Q: The target is a bacterial bleomycin resistance protein, and the site mixes aromatic and aliphatic side chains with histidines and acids, across strands and loops. How does a nanobody cover the greasy parts while keeping the polar groups satisfied?

Target: MSAVLHPAIPILRIFDVDKAKEFYLDFLGFALDWEHRFTPDLPLYVQISRGGVTLHLSEHYGDGTPGSAVYIKVDNIGGFLRELHDKKARFARPDPNDQDVSINDPFGNILRFDGSRD

Starting nanobody: QVQLVESGGGLAQAGGSLRLSCAASGRSVSSLDVAWFRQPPGKEREFVAAGYALSGATYYADSVKGRFTISRDNAKNTVYLQMNSLKPEDTAVYYCAAIVLGSASYDESNTYWGQGTQVTVSS

Co-folded model of the target and the binder:
């Protein structure tokens, strides 16, 4: 039986949980899957997802490289960009007529959304 | 399913050392975030140390910083707590805990606990 690889789960470095949740959950519409910390005063590690995309967000030093980029294909990019545009967000307000967009999170990570074949 | 079995507890003199072991089975320690907790007599369980698999980061309660060291040996699938400069206040049942990363679901069922090992430090 051959080995089967599944989609990668990027680990993105974050520095503020409230800002991360505001950006990834409230703005980008990801769902919170789970959070992990042994006590409340330890750094948080989080899994979030939307559709076929799963990301990990980590407050731990060494888990991710600041400035990492993730490339995400999007069906119906126009609908996605309209959703973001219509939110009163201080992060980005993309043009709904574009076919792709690069959006920085509050920590310097880059999310590139590409609507090719939408 | 992960199983954790602690060992290495016992009686020590103040200023002495002990090394606790937490043997894992069912999953590699390389995919687990692990922690040690302890429950002193008549007190609630308290955090001692944690080691994170991906980052390698370690964290310690203030009461044990500089005296205790958490480590792991992936080849033996075992987590250790090296306890130096022991004090009578370190007397407790020590528990190993682990959380499996990469699970698609969040809940307390992803946290596994050993049954504990007694450490007694006499003055």
């Amino acid at each position: 039986m051959s080995a089967v690889l599944h989609p990668a789960i990027p680990i993105l470095r974050i520095f503020d949980v409230d800002k991360a949740k505001e950006f990834y959950l409230d703005f980008l519409g990801f769902a919170l899957d789970w959070e992990h910390r042994f006590t409340p005063d330890l750094p948080l590690y989080v899994q979030i997802s939307r559709g076929g995309v799963t990301l990990h967000l980590s407050e731990h030093y060494g888990d991710g490289t600041p400035g990492s980029a993730v490339y995400i294909k999007v069906d119906n990019i126009g609908g996605f960009l309209r959703e973001l545009h219509d939110k009163k967000a201080r992060f980005a307000r993309p043009d709904p007529n574009d076919q792709d967009v690069s959006i920085n999170d509050p920590f310097g990570n880059i999310l590139r959304f590409d609507g090719s074949r939408d | 399913q992960v199983q954790l079995v602690e060992s290495g507890g016992g009686l020590a003199q103040a200023g002495g050392s002990l090394r606790l072991s937490c043997a894992a089975s069912g999953r590699s320690v390389s995919s687990l975030d692990v922690a040690w907790f302890r429950q002193p007599p008549g007190k609630e369980r308290e955090f001692v140390a944690a080691g994170y698999a991906l980052s390698g980061a370690t964290y310690y309660a203030d009461s044990v910083k500089g005296r205790f060291t958490i480590s792991r040996d992936n080849a033996k699938n075992t987590v250790y707590l090296q306890m130096n400069s022991l004090k009578p206040e370190d007397t407790a049942v020590y528990y190993c805990a682990a959380i499996v990363l990469g699970s698609a679901s969040y809940d307390e069922s992803n946290t596994y606990w050993g049954q504990g090992t007694q450490v007694t430090v006499s003055s």

A: It needs close nonpolar packing and well-placed hydrogen bonds. All structures and outcomes here are computed, and none is measured. Numbering is sequential along each chain, with no antibody scheme. Mutations are always in the binder, and each mutant is compared with the parent sequence, the best design so far.

Q: What does Y59S+Y106L do, in CDR2 and CDR3?

A: It is predicted to be harmful. Binder Y59 lies against target L42, P43 and H60 and hydrogen-bonds to H60, whereas serine only grazes L42. Leucine at 106 keeps target D33 but loses W34. Either lost ring could be responsible.

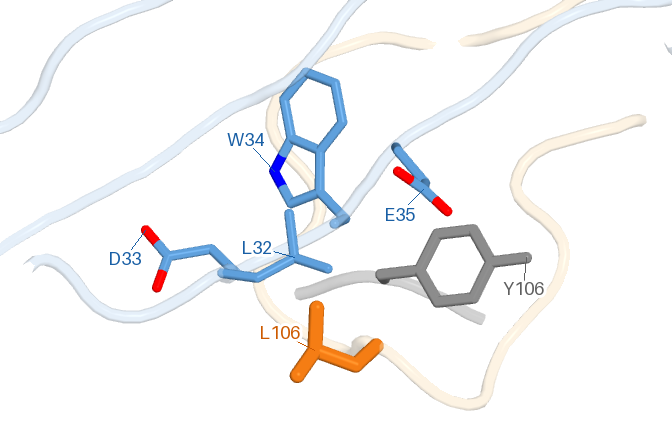
Y106L is shown near target D33 and W34, with the old side chain gray, the new one orange and target residues blue. In every panel, a dashed line is a polar contact in that particular model; the text counts only contacts that most of the models share.

Q: What about S103T in CDR3?

A: It scores level with the parent sequence, which stays. The serine's backbone hydrogen bond to target W34 disappears, and threonine finds no steady partner. Binder L101 picks up target Y45, perhaps compensating.

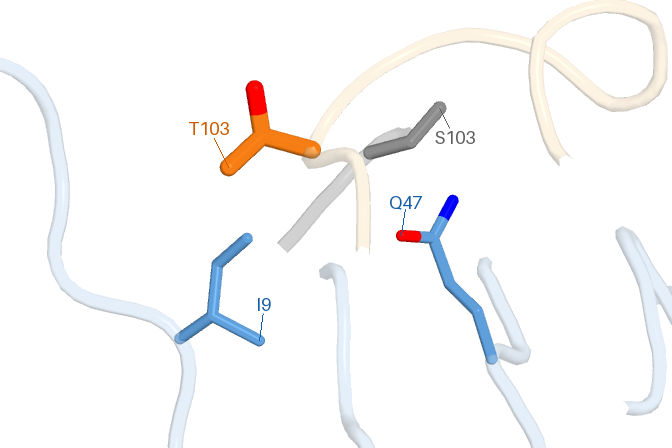
S103T is shown near target I9 and Q47, with the old binder laid onto the new pose.

Q: And A35F+A104Y, in CDR1 and CDR3?

A: This is computed to be strongly unfavorable, and no reliable complex emerges. In the parent sequence, binder A35 sits against target F38, while A104 skims target W34 and Q47. One or both rings may simply not fit.

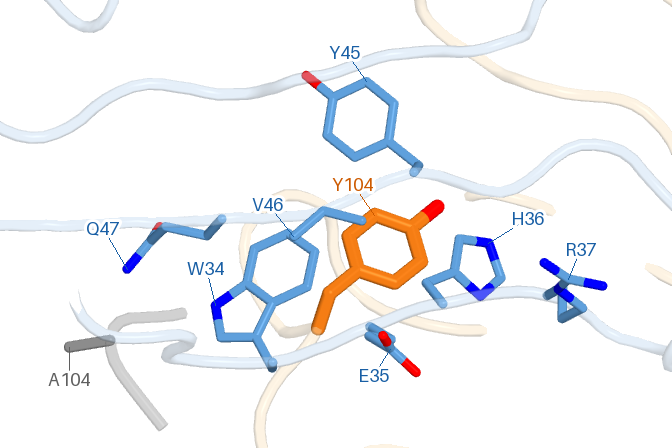
A104Y is shown near target W34, Y45 and Q47, with the mutant laid onto the earlier design's pose.

Q: How does I99V+S109L fare in CDR3?

A: It scores above the parent sequence and replaces it. Valine keeps the isoleucine's contacts with target H36 and F38. Position 109, previously without a steady partner, now lays a leucine against target W34 and H36, and binder L101 gains target Y45. Extra nonpolar coverage plausibly helps, though neither mutation is tested alone.

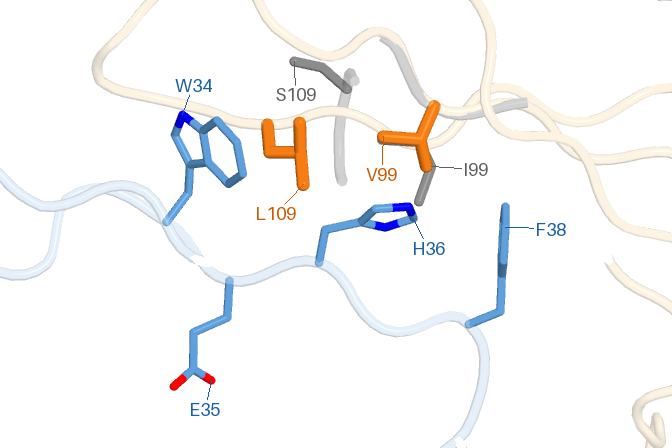
I99V+S109L is shown beside target W34, H36 and F38.

Q: What comes of D107S+E108F in the same loop?

A: The pair is predicted to be harmless, without gain, and is not kept. Old and new side chains alike only brush the target around D33 and W34, probably too lightly for charge or bulk to matter.

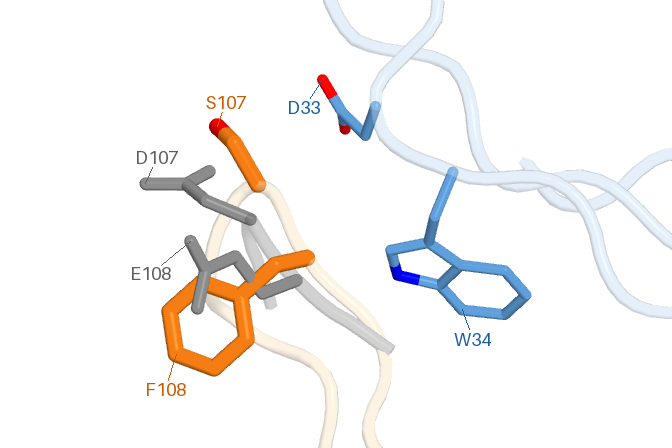
D107S+E108F is shown near target D33 and W34.

Q: What about D33Q in CDR1?

A: It is computed to be favorable and is carried forward. The binder's aspartate touches target H36 and F38 and hydrogen-bonds to H36. Glutamine keeps only F38, and binder Y52 takes over the hydrogen bond. A neutral amide may suit these aromatic surroundings better, since burying a charge is costly.

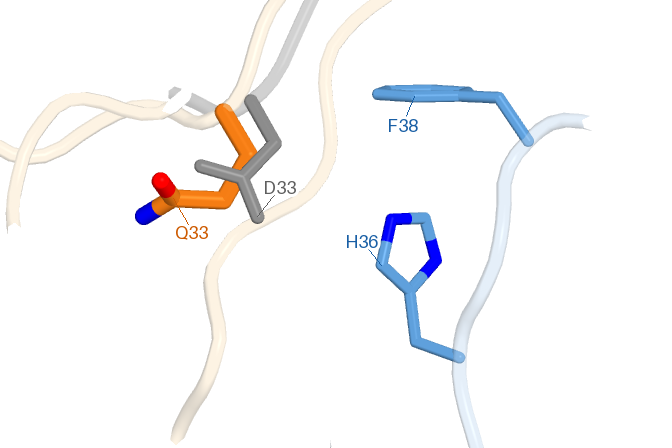
D33Q is shown beside target H36 and F38.

Q: How does S103T do in this background?

A: It is computed to be neutral, and the parent sequence stands. Serine now only skims target W34 and Q47, and threonine skims Q47, so the added methyl changes little.

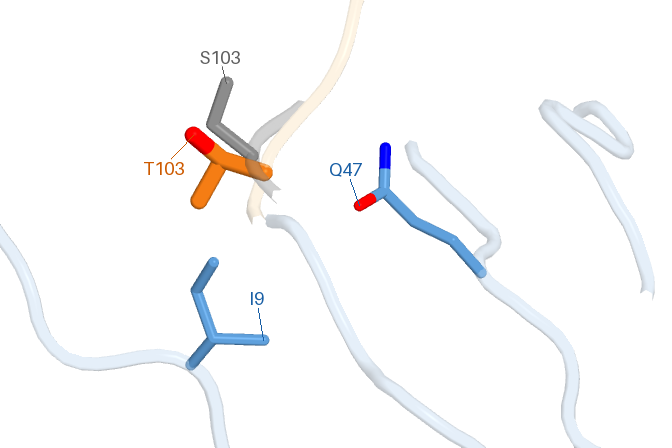
S103T is shown near target I9 and Q47.

Q: And Q33D+L101G?

A: The mutant scores below the parent sequence. The restored aspartate reclaims target H36, and binder Y52 loses its hydrogen bond there, reversing the earlier gain. Glycine also gives up the CDR3 leucine's packing against target W34, H36 and Y45, which probably adds to the cost.

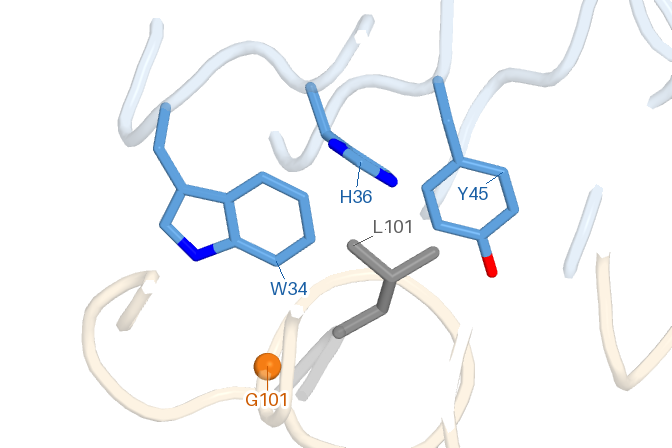
L101G is shown beside target W34, H36 and Y45.

Q: What happens with A50F+S55M in CDR2?

A: It is computed to be unfavorable. Phenylalanine extends the alanine's contact with target F38 to L42 and H60, but binder Q33 loses F38, and binder Y52 trades target H36 for D63. Methionine keeps target G62 while losing the serine's packing and backbone hydrogen bond with D63. The added bulk seems to displace useful contacts.

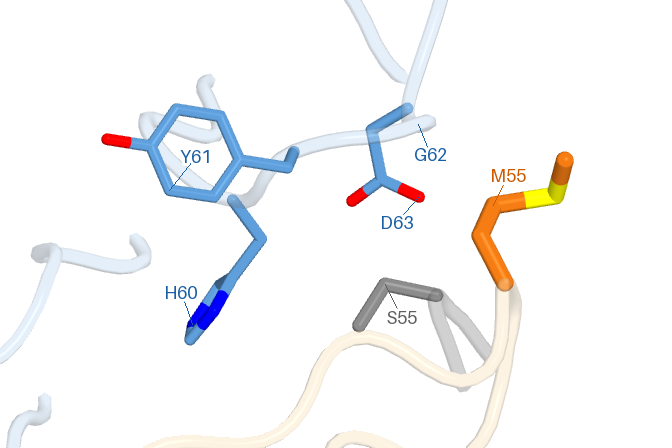
S55M is shown beside target H60, Y61, G62 and D63.

Q: What about Y59M+G102P?

A: It is predicted to be very harmful. Methionine retains target L42 and P43 but not H60, and binder Y52 loses target H36. Proline, like the CDR3 glycine, makes only glancing contacts. It may strain the loop, but the two effects cannot be separated.

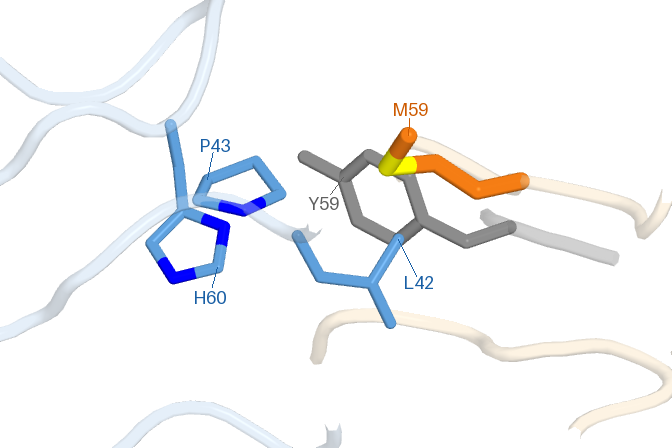
Y59M is shown beside target L42, P43 and H60.

Q: And A97P, at the base of CDR3?

A: This one scores about even with the parent sequence and is left behind. Both residues only graze target F38, and the backbone apparently tolerates proline here.

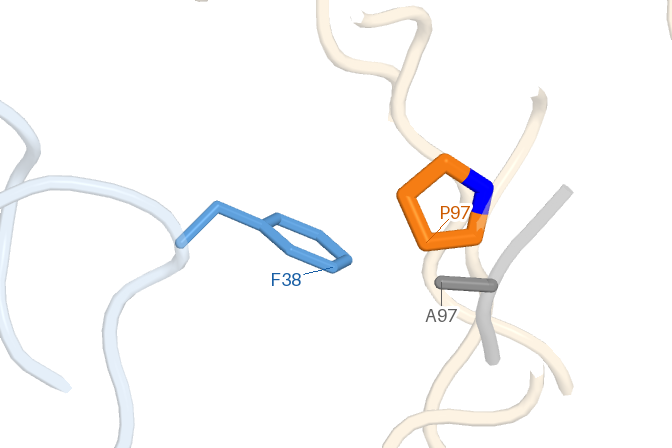
A97P is shown near target F38.

Q: What does S105D do?

A: It is predicted to be harmless, with no benefit, so serine stays. That CDR3 serine has faint contacts with target D33 and Q47, and aspartate has no steady ones. The new charge probably faces water.

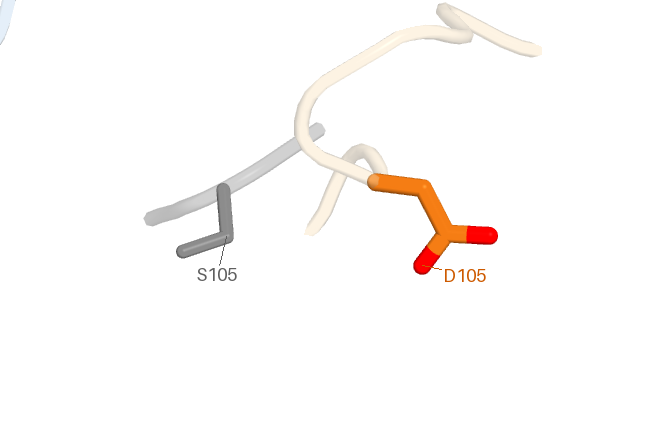
S105D is shown with the old binder laid onto the new pose and no target residue close enough to draw.

Q: How about A35M+L101P?

A: It scores far below the parent sequence, and the mutant cannot be placed dependably on the target. Methionine may crowd target F38, as phenylalanine might at the same position. Proline removes the leucine that covers target W34, H36 and Y45, and could also distort CDR3.

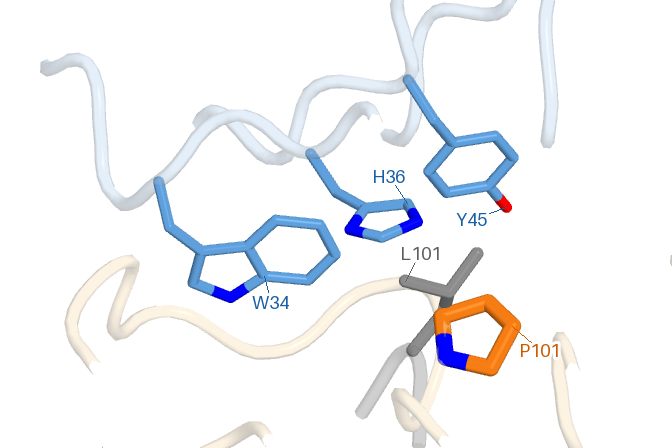
L101P is shown beside target W34, H36 and Y45, with the mutant laid onto the earlier design's pose.

Q: And Y52D+L101S?

A: The pair is computed to be highly unfavorable. Binder Y52 hydrogen-bonds to target H36 and rests against H36, F38 and H60. Aspartate keeps only H60 and sits near target D63, where like charges should repel. Serine at 101 holds none of the leucine's contacts, so both loops lose packing.

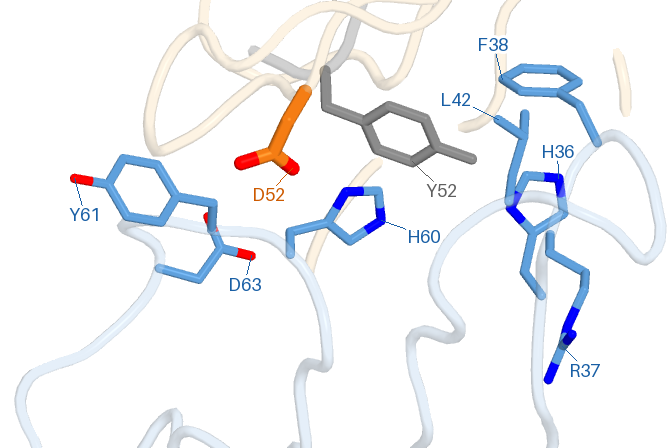
Y52D is shown among target H36, F38, H60 and D63.

Q: What about Y59Q+S103F?

A: It is predicted to be harmful. Glutamine reaches target L42 and P43 but misses H60, and binder Y52 again loses target H36. Phenylalanine, like serine, only brushes target W34 and Q47, which suggests that position 59 is the larger problem.

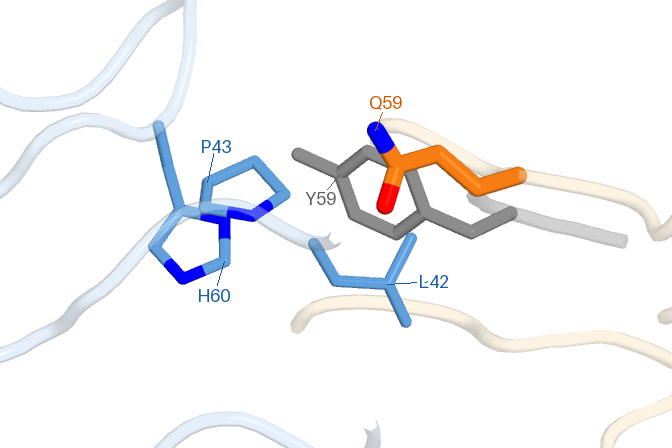
Y59Q is shown beside target L42, P43 and H60.

Q: How does V99M+G102Y fare?

A: It scores below the parent sequence. Tyrosine adds packing against target I11 and Y45 and a hydrogen bond to target D63. However, methionine loses the valine's contact with target F38, and binder L109 loses target H36. Those losses may outweigh the additions.

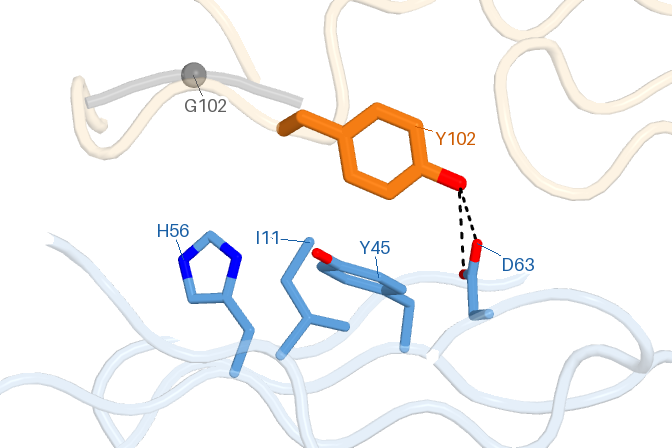
G102Y is shown near target I11, Y45, H56 and D63, with the old binder laid onto the new pose.

Q: And G102D+S103T?

A: It is predicted to be helpful and becomes the parent sequence. Both positions previously touch the target only lightly. Now binder D102 makes a backbone hydrogen bond with target W34, while T103 meets target I9 and makes a backbone hydrogen bond with Q47. Binder L109 loses target H36, and framework F37 gains target T39. Since S103T alone is neutral, aspartate seems to be needed, perhaps to reseat the loop, though it may depend on the threonine.

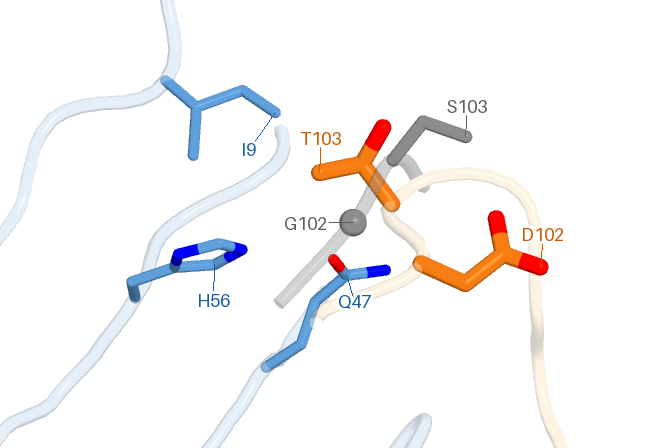
G102D+S103T is shown near target I9, Q47 and H56.

Q: What does Y59V+Y106S do?

A: It is computed to be unfavorable. Valine keeps target L42 but loses P43 and H60, and binder Y52 lets go of target H36. Serine at 106 reduces the contact with target D33 to a graze. Every replacement of Y59 loses H60, a likely shared cause, although each comes with another mutation.

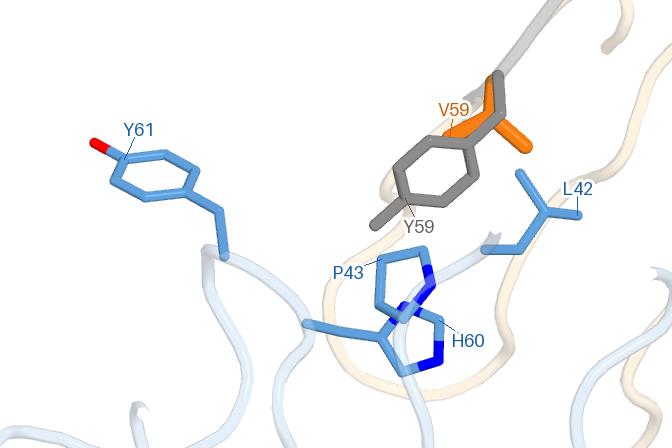
Y59V is shown beside target L42, P43 and H60.

Q: Which design comes out best?

A: The one carrying D33Q+I99V+G102D+S103T+S109L. It scores far above the start, and its interface is predicted with confidence.

Final nanobody: QVQLVESGGGLAQAGGSLRLSCAASGRSVSSLQVAWFRQPPGKEREFVAAGYALSGATYYADSVKGRFTISRDNAKNTVYLQMNSLKPEDTAVYYCAAVVLDTASYDELNTYWGQGTQVTVSS

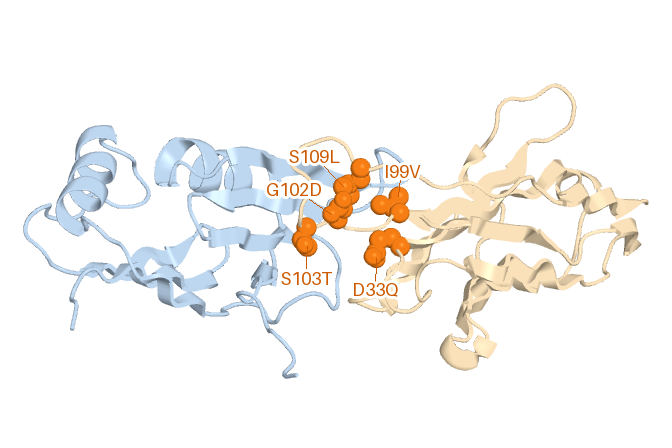
The final complex is shown with the target pale blue, the binder pale orange and side chains that differ from the start as orange spheres.

Q: What does this target want from a binder?

A: The predictions favor a snug pocket for target F38, lined by binder Q33, A35, F37, A50, Y52 and V99, with a neutral amide preferred to aspartate at 33. They favor tyrosines at binder 52 and 59, which combine ring packing with hydrogen bonds to target H36 and H60, and a small S55 beside target D63. In CDR3, they favor leucines at 101 and 109 against target W34, Y106 against target D33, and the D102 and T103 pair with its backbone hydrogen bonds.

They argue against bulk at binder 35 and 50, an acid at 52, proline at 101 or 102, and stripping the side chain of Y59 or L101. Those warnings rest on paired mutations, so the blame for any one position remains an inference.